# A Nanobody Against a GTP Cyclohydrolase from Oxalobacteraceae

An aspartate on one strand of this target, a GTP cyclohydrolase from Oxalobacteraceae, was the meeting point for the CDR1 and CDR2 loops of a designed 125-residue nanobody. All structures and binding effects described here were computed rather than measured, and may be mistaken.

Target sequence (possibly a single domain): MFIISFTYTKSASEIDPLLTAHRQYLQEHFASGSFVMSGRKVPRNGGIILVDAMERADVEAIMQEDPYFIGDVATYEITEFVPSMTAEILSSFQPVKQN

Starting nanobody: QVQLVESGGGLVQAGGSLRLSCAASGRTYIIHSMGWFRQAPGKEREFVAAIRLSRGNTYYADSVKGRFTISRDNAKNTVYLQMNSLKPEDTAVYYCAAGRVNLGGSIDESTVNYWGQGTQVTVSS

Residues are numbered sequentially along each chain, without an antibody numbering scheme. In the starting model, the target's Asp52 formed a salt bridge with the binder's Arg52 and hydrogen bonds with its His32 and Ser54. Nearby, binder Arg27 paired with Glu28 and Glu65 on the target's helices. Each variant was made from, and compared with, the best design so far, called the working design.

## CDR1 and the turn at the target's Gly33

The first variant carried H32S in CDR1. Besides bonding to the target's Asp52, the histidine had packed against that residue and Gly33. The predicted affinity conferred by H32S far exceeded that of the starting design, and this variant became the working design.

The serine gave up Asp52, stayed against Gly33 and hydrogen-bonded to the backbone of the target's Ser32, a residue that the main chain of binder Ile30 now also bonded to. A smaller side chain probably let CDR1 settle closer to this turn.

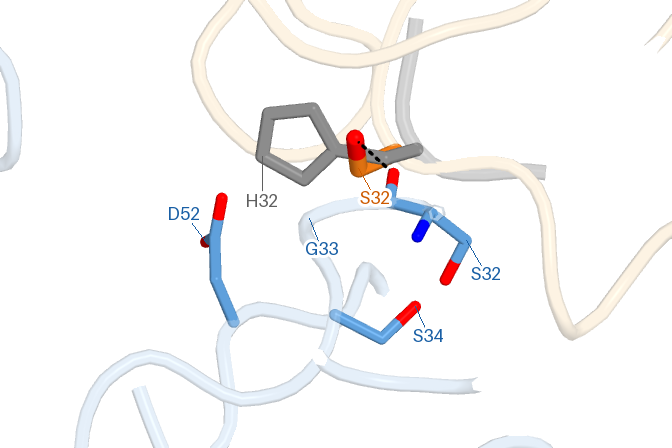
H32S beside target Ser32, Gly33, Ser34 and Asp52, with the old side chain gray, the new one orange and the target's residues blue. Only one of the repeated predictions is pictured each time, with dashes for its possible hydrogen bonds; the text counts only contacts that most of the models share.

S32R/L103Y/G104D replaced that serine together with two CDR3 residues: Leu103, which lay against the target's Ile89, and Gly104, which had no stable contact. In the prediction, these mutations appeared to impair binding severely. No reliable complex emerged. Arginine may have been too long for the turn, although the CDR3 changes could also have been responsible.

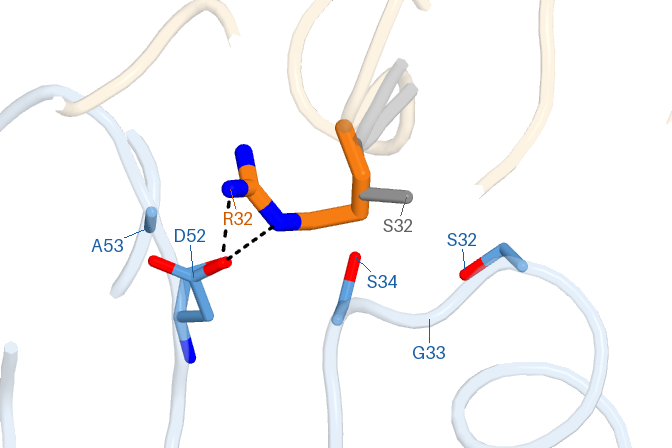
S32R near target Ser32, Gly33, Asp52 and Ala53.

I30N/R55V/R100Q altered all three loops. Ile30 had packed on the target's His29 and bonded through its main chain to Ser32 and Ser34. Arg55 by now only grazed the region around target Pro83 and Phe93, while Arg100 bonded to the backbone of target Ala31 and rested on Gly33. The computed effect on binding was strongly negative. The nanobody could not be placed with confidence, leaving the cause unresolved, though losing two arginines may have weakened its attraction to this acidic site.

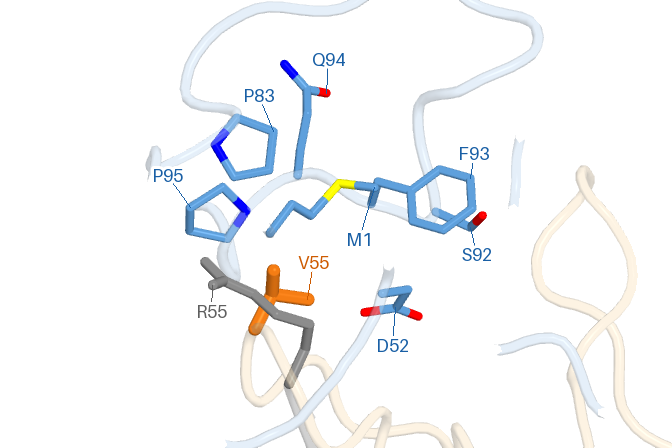
R55V among target Met1, Pro83, Phe93 and Pro95.

## The helix bearing the target's Glu65

Binder Tyr29 lay across the target's Asp58, Ala61, Ile62 and Glu65 and hydrogen-bonded to the glutamate. Y29L/L53F/G99N changed it along with Leu53, which packed on target Met54, and Gly99, which brushed target Ser32. Bearing these substitutions, the binder was predicted to bind much less strongly. There was no dependable model to inspect. Leucine lacks tyrosine's flat ring and hydroxyl, but the two enlarged side chains might also have crowded the interface.

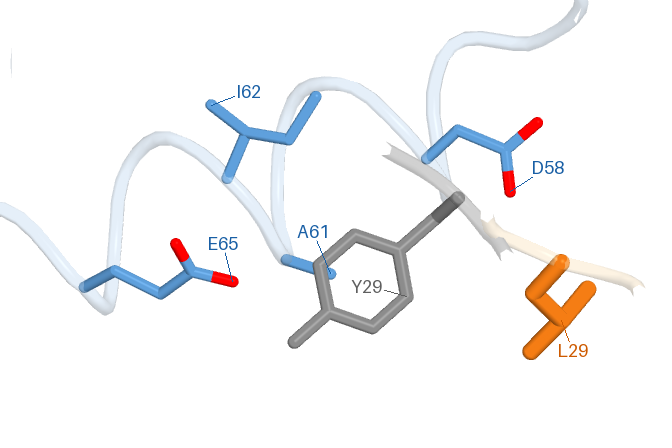
Y29L against target Asp58, Ala61, Ile62 and Glu65.

Y29Q/Y59H/R100P put a polar side chain at the same position. It also replaced Tyr59, then just within reach of the target's Ser92, and Arg100, beside target Ala31 and Gly33. The modelled affinity trailed that of the working design.

Gln29 retained the target's Asp58 and Ala61 but lost Ile62 and Glu65. His59 found no lasting partner, and Pro100 packed on target Ser32 without the arginine's hydrogen bond. Reduced coverage of the helix was one plausible cause.

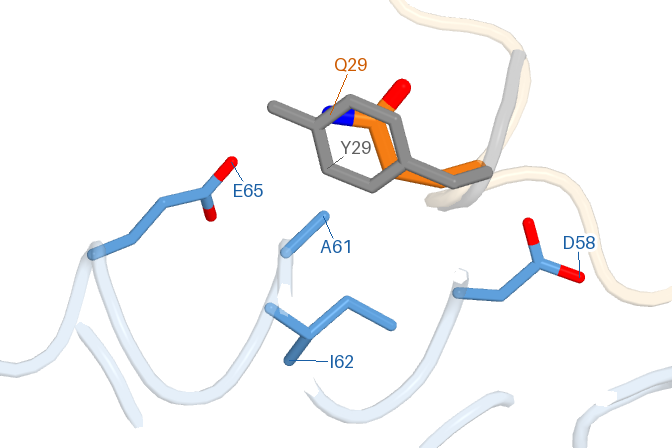
Y29Q alongside target Asp58, Ala61, Ile62 and Glu65.

## CDR2 and its neighboring loops

R55Y/N57Q/G104Y changed the loosely engaged Arg55, the unengaged Gly104, and Asn57, which bonded to the backbone of the target's Ser92 and packed on Val96. The mutations appeared to improve predicted binding, and all three entered the working design.

Tyr55 packed against the target's Pro83 and Pro95 and hydrogen-bonded to the backbones of Met1 and Phe81. Gln57 reached the backbones of target Phe93 and Gln94, whereas Tyr104 made no persistent contact and binder Leu53 left Met54. Aromatic rings pack well against prolines, so the CDR2 changes were the likelier source of the gain, although neither was introduced alone.

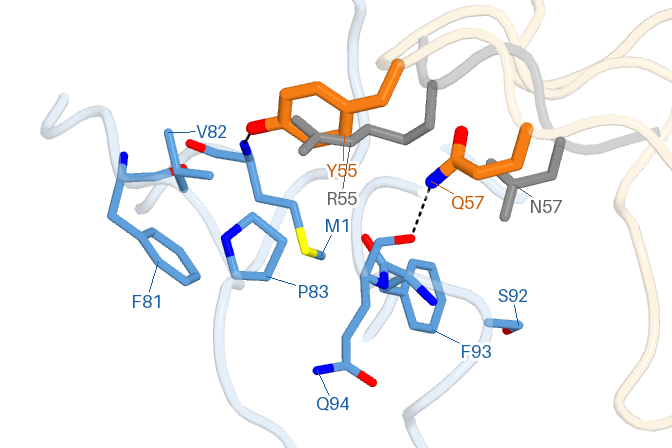
R55Y and N57Q with target Met1, Phe81, Pro83, Phe93 and Gln94.

R27K/Y29R/R52N combined a change at Tyr29 with changes at both salt bridges. Arg27 had paired with the target's Glu28 and Glu65, and Arg52 had paired with Asp52 while packing on Phe93. The predicted effect was strongly negative. No credible binding mode was found. Asparagine cannot form a salt bridge and lysine offers fewer hydrogen bonds than arginine, so several anchors may have weakened together.

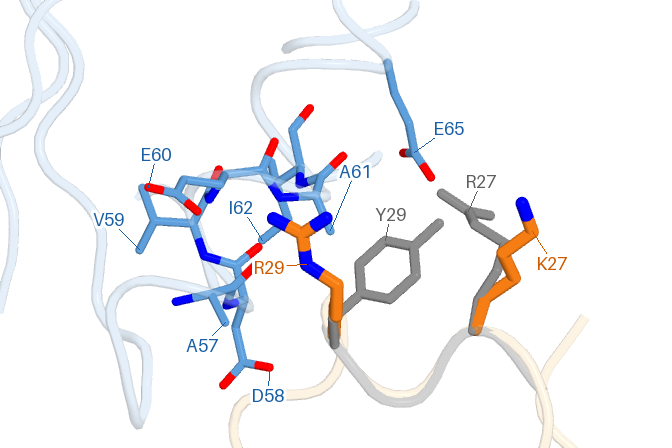
Y29R and R27K, laid onto the earlier design's pose, near target Asp58, Ala61, Ile62 and Glu65.

S32Q/Y55M/N113Q replaced the serine at the target's Gly33 turn, the tyrosine against its prolines, and Asn113, which skimmed target Ala31 and Ser32. With these substitutions, the binder was expected to bind far less strongly.

Gln32 bonded to the target's Asp52, as histidine had, and lost the bond to the turn. Met55 still touched both prolines but made no hydrogen bonds. Added packing by binder Gln113 on Ser32 and Leu53 on Met54 apparently did not offset the missing backbone bonds.

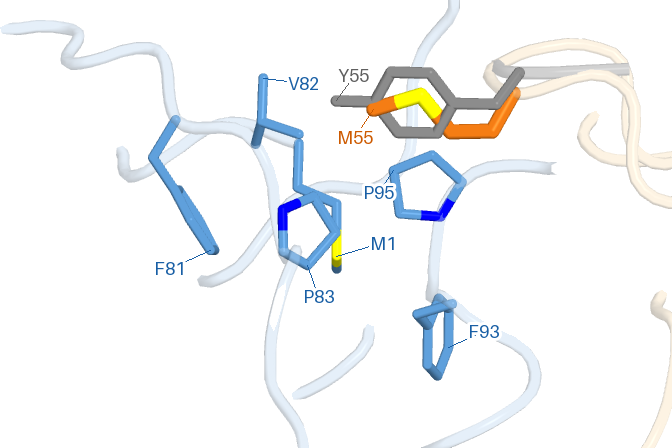
Y55M beside target Met1, Phe81, Pro83 and Pro95.

## The target's Asp52 and the surrounding surface

I31G/R52S/R100K changed Ile31, in light contact with the target's Ser34, Arg52, paired with Asp52, and Arg100, resting on Gly33. The predicted affinity fell far below that of the working design. The complex could not be modelled reliably. Loss of the salt bridge was again a candidate explanation, as was added flexibility from a glycine in CDR1.

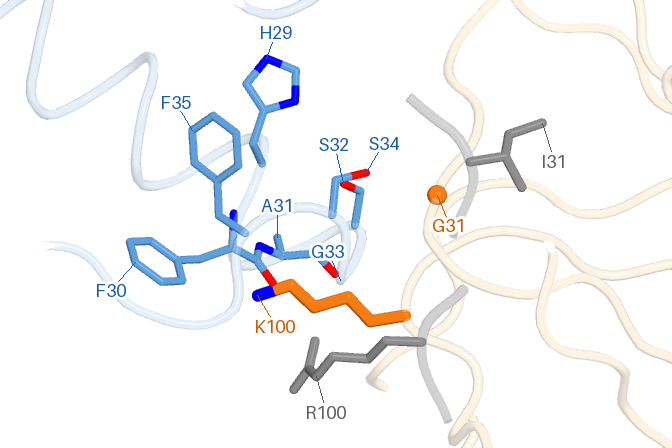
R100K and I31G, laid onto the earlier design's pose, near target Ala31, Ser32, Gly33 and Ser34.

Y29I/S54K/G99T replaced the tyrosine on the target's helix, Ser54, which hydrogen-bonded to Asp52, and Gly99, at the edge of target Ser32. In the calculation, the mutations appeared to impair binding greatly. The nanobody's position became uncertain. Lysine complements aspartate in charge but may have been too long for a serine's place, and the loss of Tyr29 could equally have explained the result.

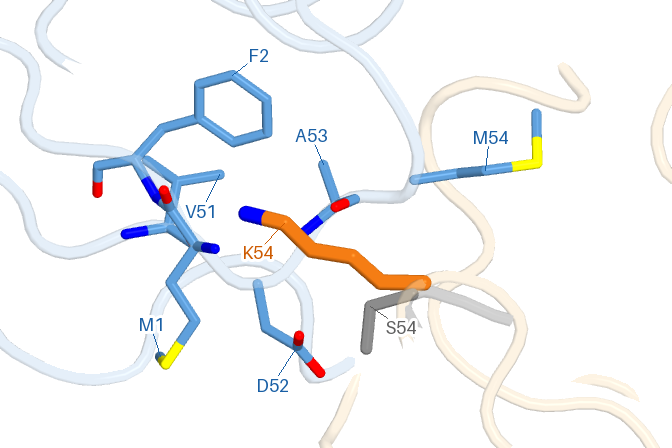
S54K, laid onto the earlier design's pose, beside target Met1, Asp52, Ala53 and Met54.

## The binder's interface tyrosines

Y29N/Y59W/R100P changed Tyr29 on the target's helix, Arg100 on its Gly33, and Tyr59, which now bonded to the backbone of target Ser92. The computed effect on binding was negative.

Asn29 touched only the target's Asp58, Trp59 packed on Ser92 without a hydrogen bond, and Pro100 lay on Ser32. Binder Leu53 and Gln57 gained some packing, but this seemingly did not make up for what the tyrosines and arginine had supplied.

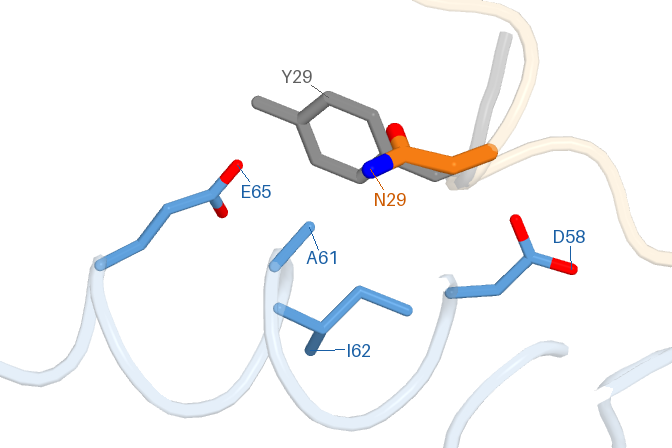
Y29N facing target Asp58, Ala61, Ile62 and Glu65.

S32T/Y55F/R100W added a methyl group to the serine at the turn, removed the hydroxyl by which Tyr55 bonded to target Met1 and Phe81, and replaced Arg100 on target Gly33. Bearing these substitutions, the binder was predicted to bind much more weakly.

Phe55 kept both proline contacts without the hydrogen bonds. Thr32 lost the bond to the target's Ser32, and binder Ile30 lost its hold on His29 and Ser32. Trp100 packed on the turn, and CDR3 gained contacts with target Ala31 and Ile89. The result suggested that extra packing was a poor substitute for well-placed hydroxyls.

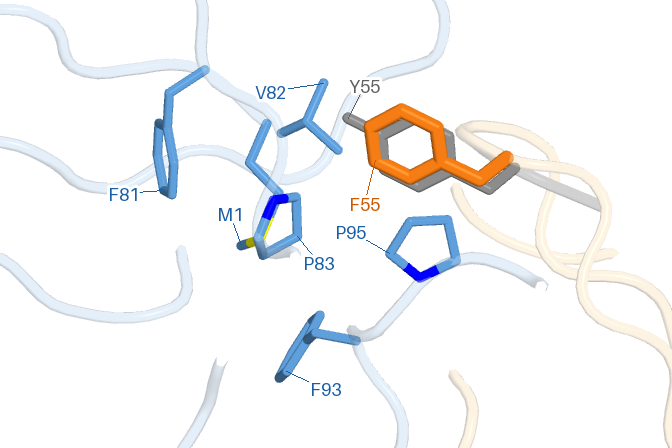
Y55F with target Met1, Phe81, Pro83 and Pro95.

Y55M was then made alone, replacing the ring that lay on the target's Pro83 and Pro95 and bonded to Met1 and Phe81. Its predicted affinity trailed that of the working design by a wide margin. Of those contacts, methionine kept only Pro95. This mutation isolated the importance of Tyr55, which probably depended on having both a ring and a hydroxyl.

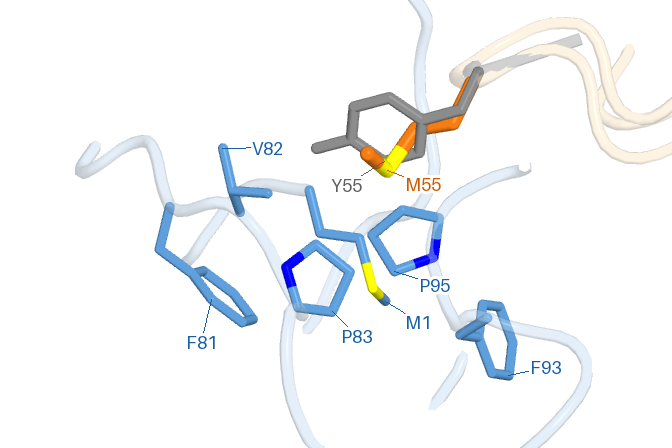
Y55M near target Met1, Phe81, Pro83 and Pro95.

Y59L, another single mutation, removed the tyrosine bonded to the backbone of the target's Ser92. It appeared to impair predicted binding severely. No trustworthy complex was obtained. One hydrogen bond hardly explained so large a change, and the variants with histidine or tryptophan here had still yielded a complex, so an aromatic ring may also have supported CDR2.

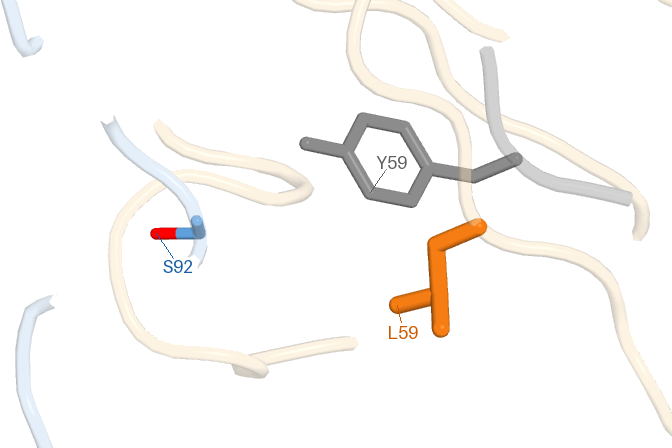
Y59L beside target Ser92.

## CDR1 beside the target's His29

I30V/V101I/L103R shortened Ile30, which packed on the target's His29 and bonded through its main chain to Ser32 and Ser34. In CDR3, Val101 had no regular partner and Leu103 only brushed target Ile89. The predicted effect on binding was positive, and all three mutations were carried forward.

Val30 kept just the bond to target Ser34, and neither Ile101 nor Arg103 made a stable contact. The contacts did not explain the gain, which could not be assigned to any one mutation.

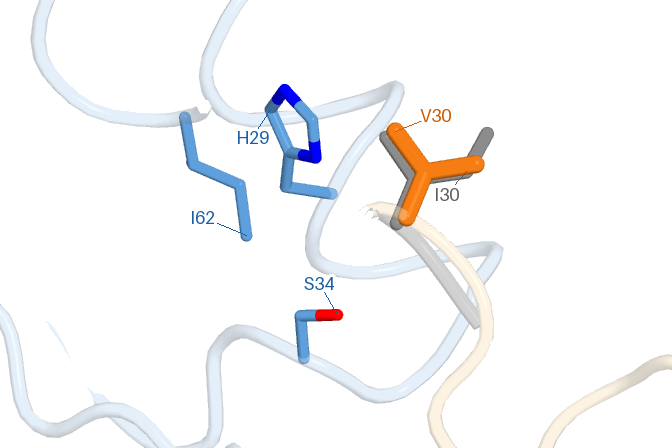
I30V near target His29, Ser34 and Ile62.

V30H replaced that valine, whose contact was its main-chain bond to the target's Ser34. Bearing this substitution, the binder was predicted to bind far less strongly.

Histidine hydrogen-bonded to the target's Glu28 and Glu65 and packed on His29 and Glu65. However, the Ser34 bond disappeared, and binder Tyr29 no longer packed on Glu65. The new contacts probably came at the cost of a well-seated loop.

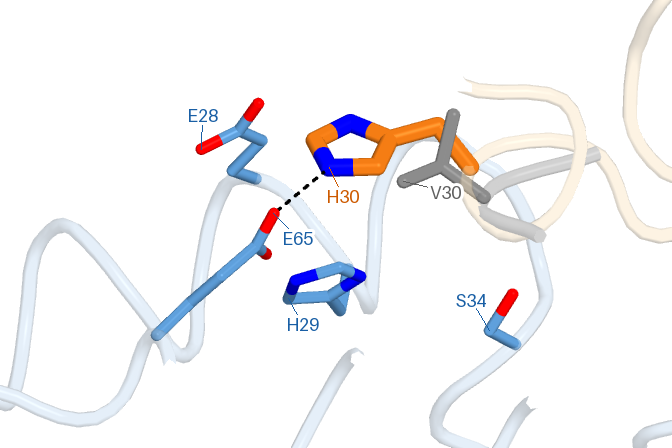
V30H among target Glu28, His29, Ser34 and Glu65.

V30I/Y55R/S106D restored two starting residues and changed Ser106, which had no consistent target contact. Val30 had been bonded to the target's Ser34, and Tyr55 to Met1 while packing on both prolines. The modelled affinity fell far short of the working design's.

Ile30 regained the target's His29 and Ser32, but Arg55 merely grazed the prolines, and binder Gln57 lost its bonds to target Ser92 and Phe93. Asp106 stayed clear of the target. Given the result of Y55M alone, removal of the tyrosine was the likeliest cause.

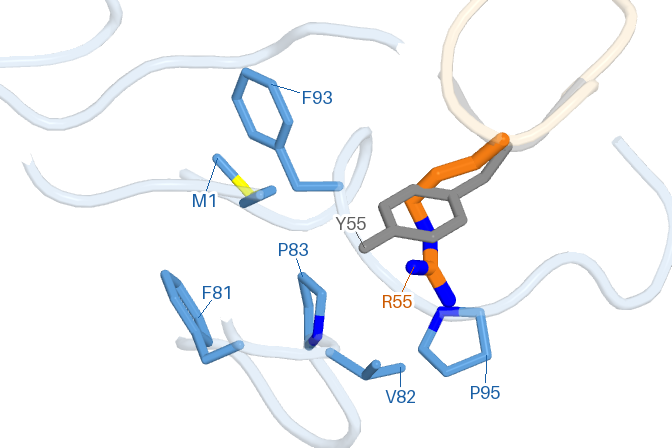
Y55R beside target Met1, Phe81, Pro83 and Pro95.

## The assembled interface

The best design overall carried I30V/H32S/R55Y/N57Q/V101I/L103R/G104Y. Its interface was modelled with confidence, and it was predicted to bind far better than the starting nanobody.

Final nanobody: QVQLVESGGGLVQAGGSLRLSCAASGRTYVISSMGWFRQAPGKEREFVAAIRLSYGQTYYADSVKGRFTISRDNAKNTVYLQMNSLKPEDTAVYYCAAGRINRYGSIDESTVNYWGQGTQVTVSS

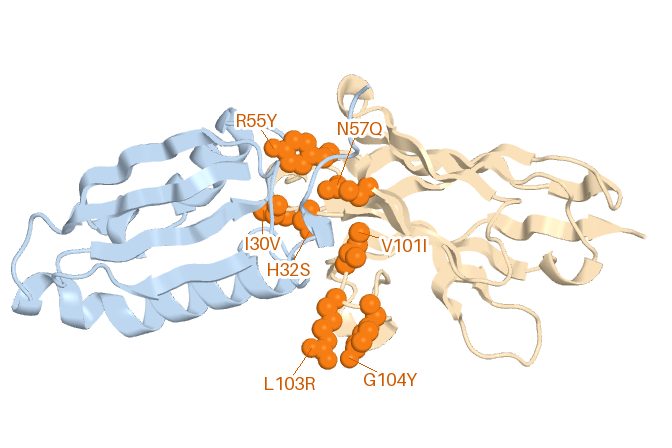
The whole final complex, with the target pale blue, the binder pale orange and the side chains that differ from the start shown as orange spheres.

The predictions favored an interface carried by CDR1 and CDR2. Single mutations gave the clearest evidence: a small serine at binder position 32 against the target's Gly33 turn, tyrosine at 55 to cover Pro83 and Pro95 and bond to the Met1 backbone, tyrosine at 59 beside Ser92, and valine over histidine at 30, preserving the main-chain bond to Ser34.

Combined mutations gave less direct support to binder Tyr29 along the Asp58 to Glu65 helix, Arg27 facing Glu28 and Glu65, Arg52 and Ser54 at Asp52, Gln57 along the backbone from Ser92 to Gln94, and Arg100 on Gly33. The predictions argued against enlarging binder position 32, removing the salt bridges, replacing the interface tyrosines, or trading hydrogen bonds to the target's backbone for additional packing.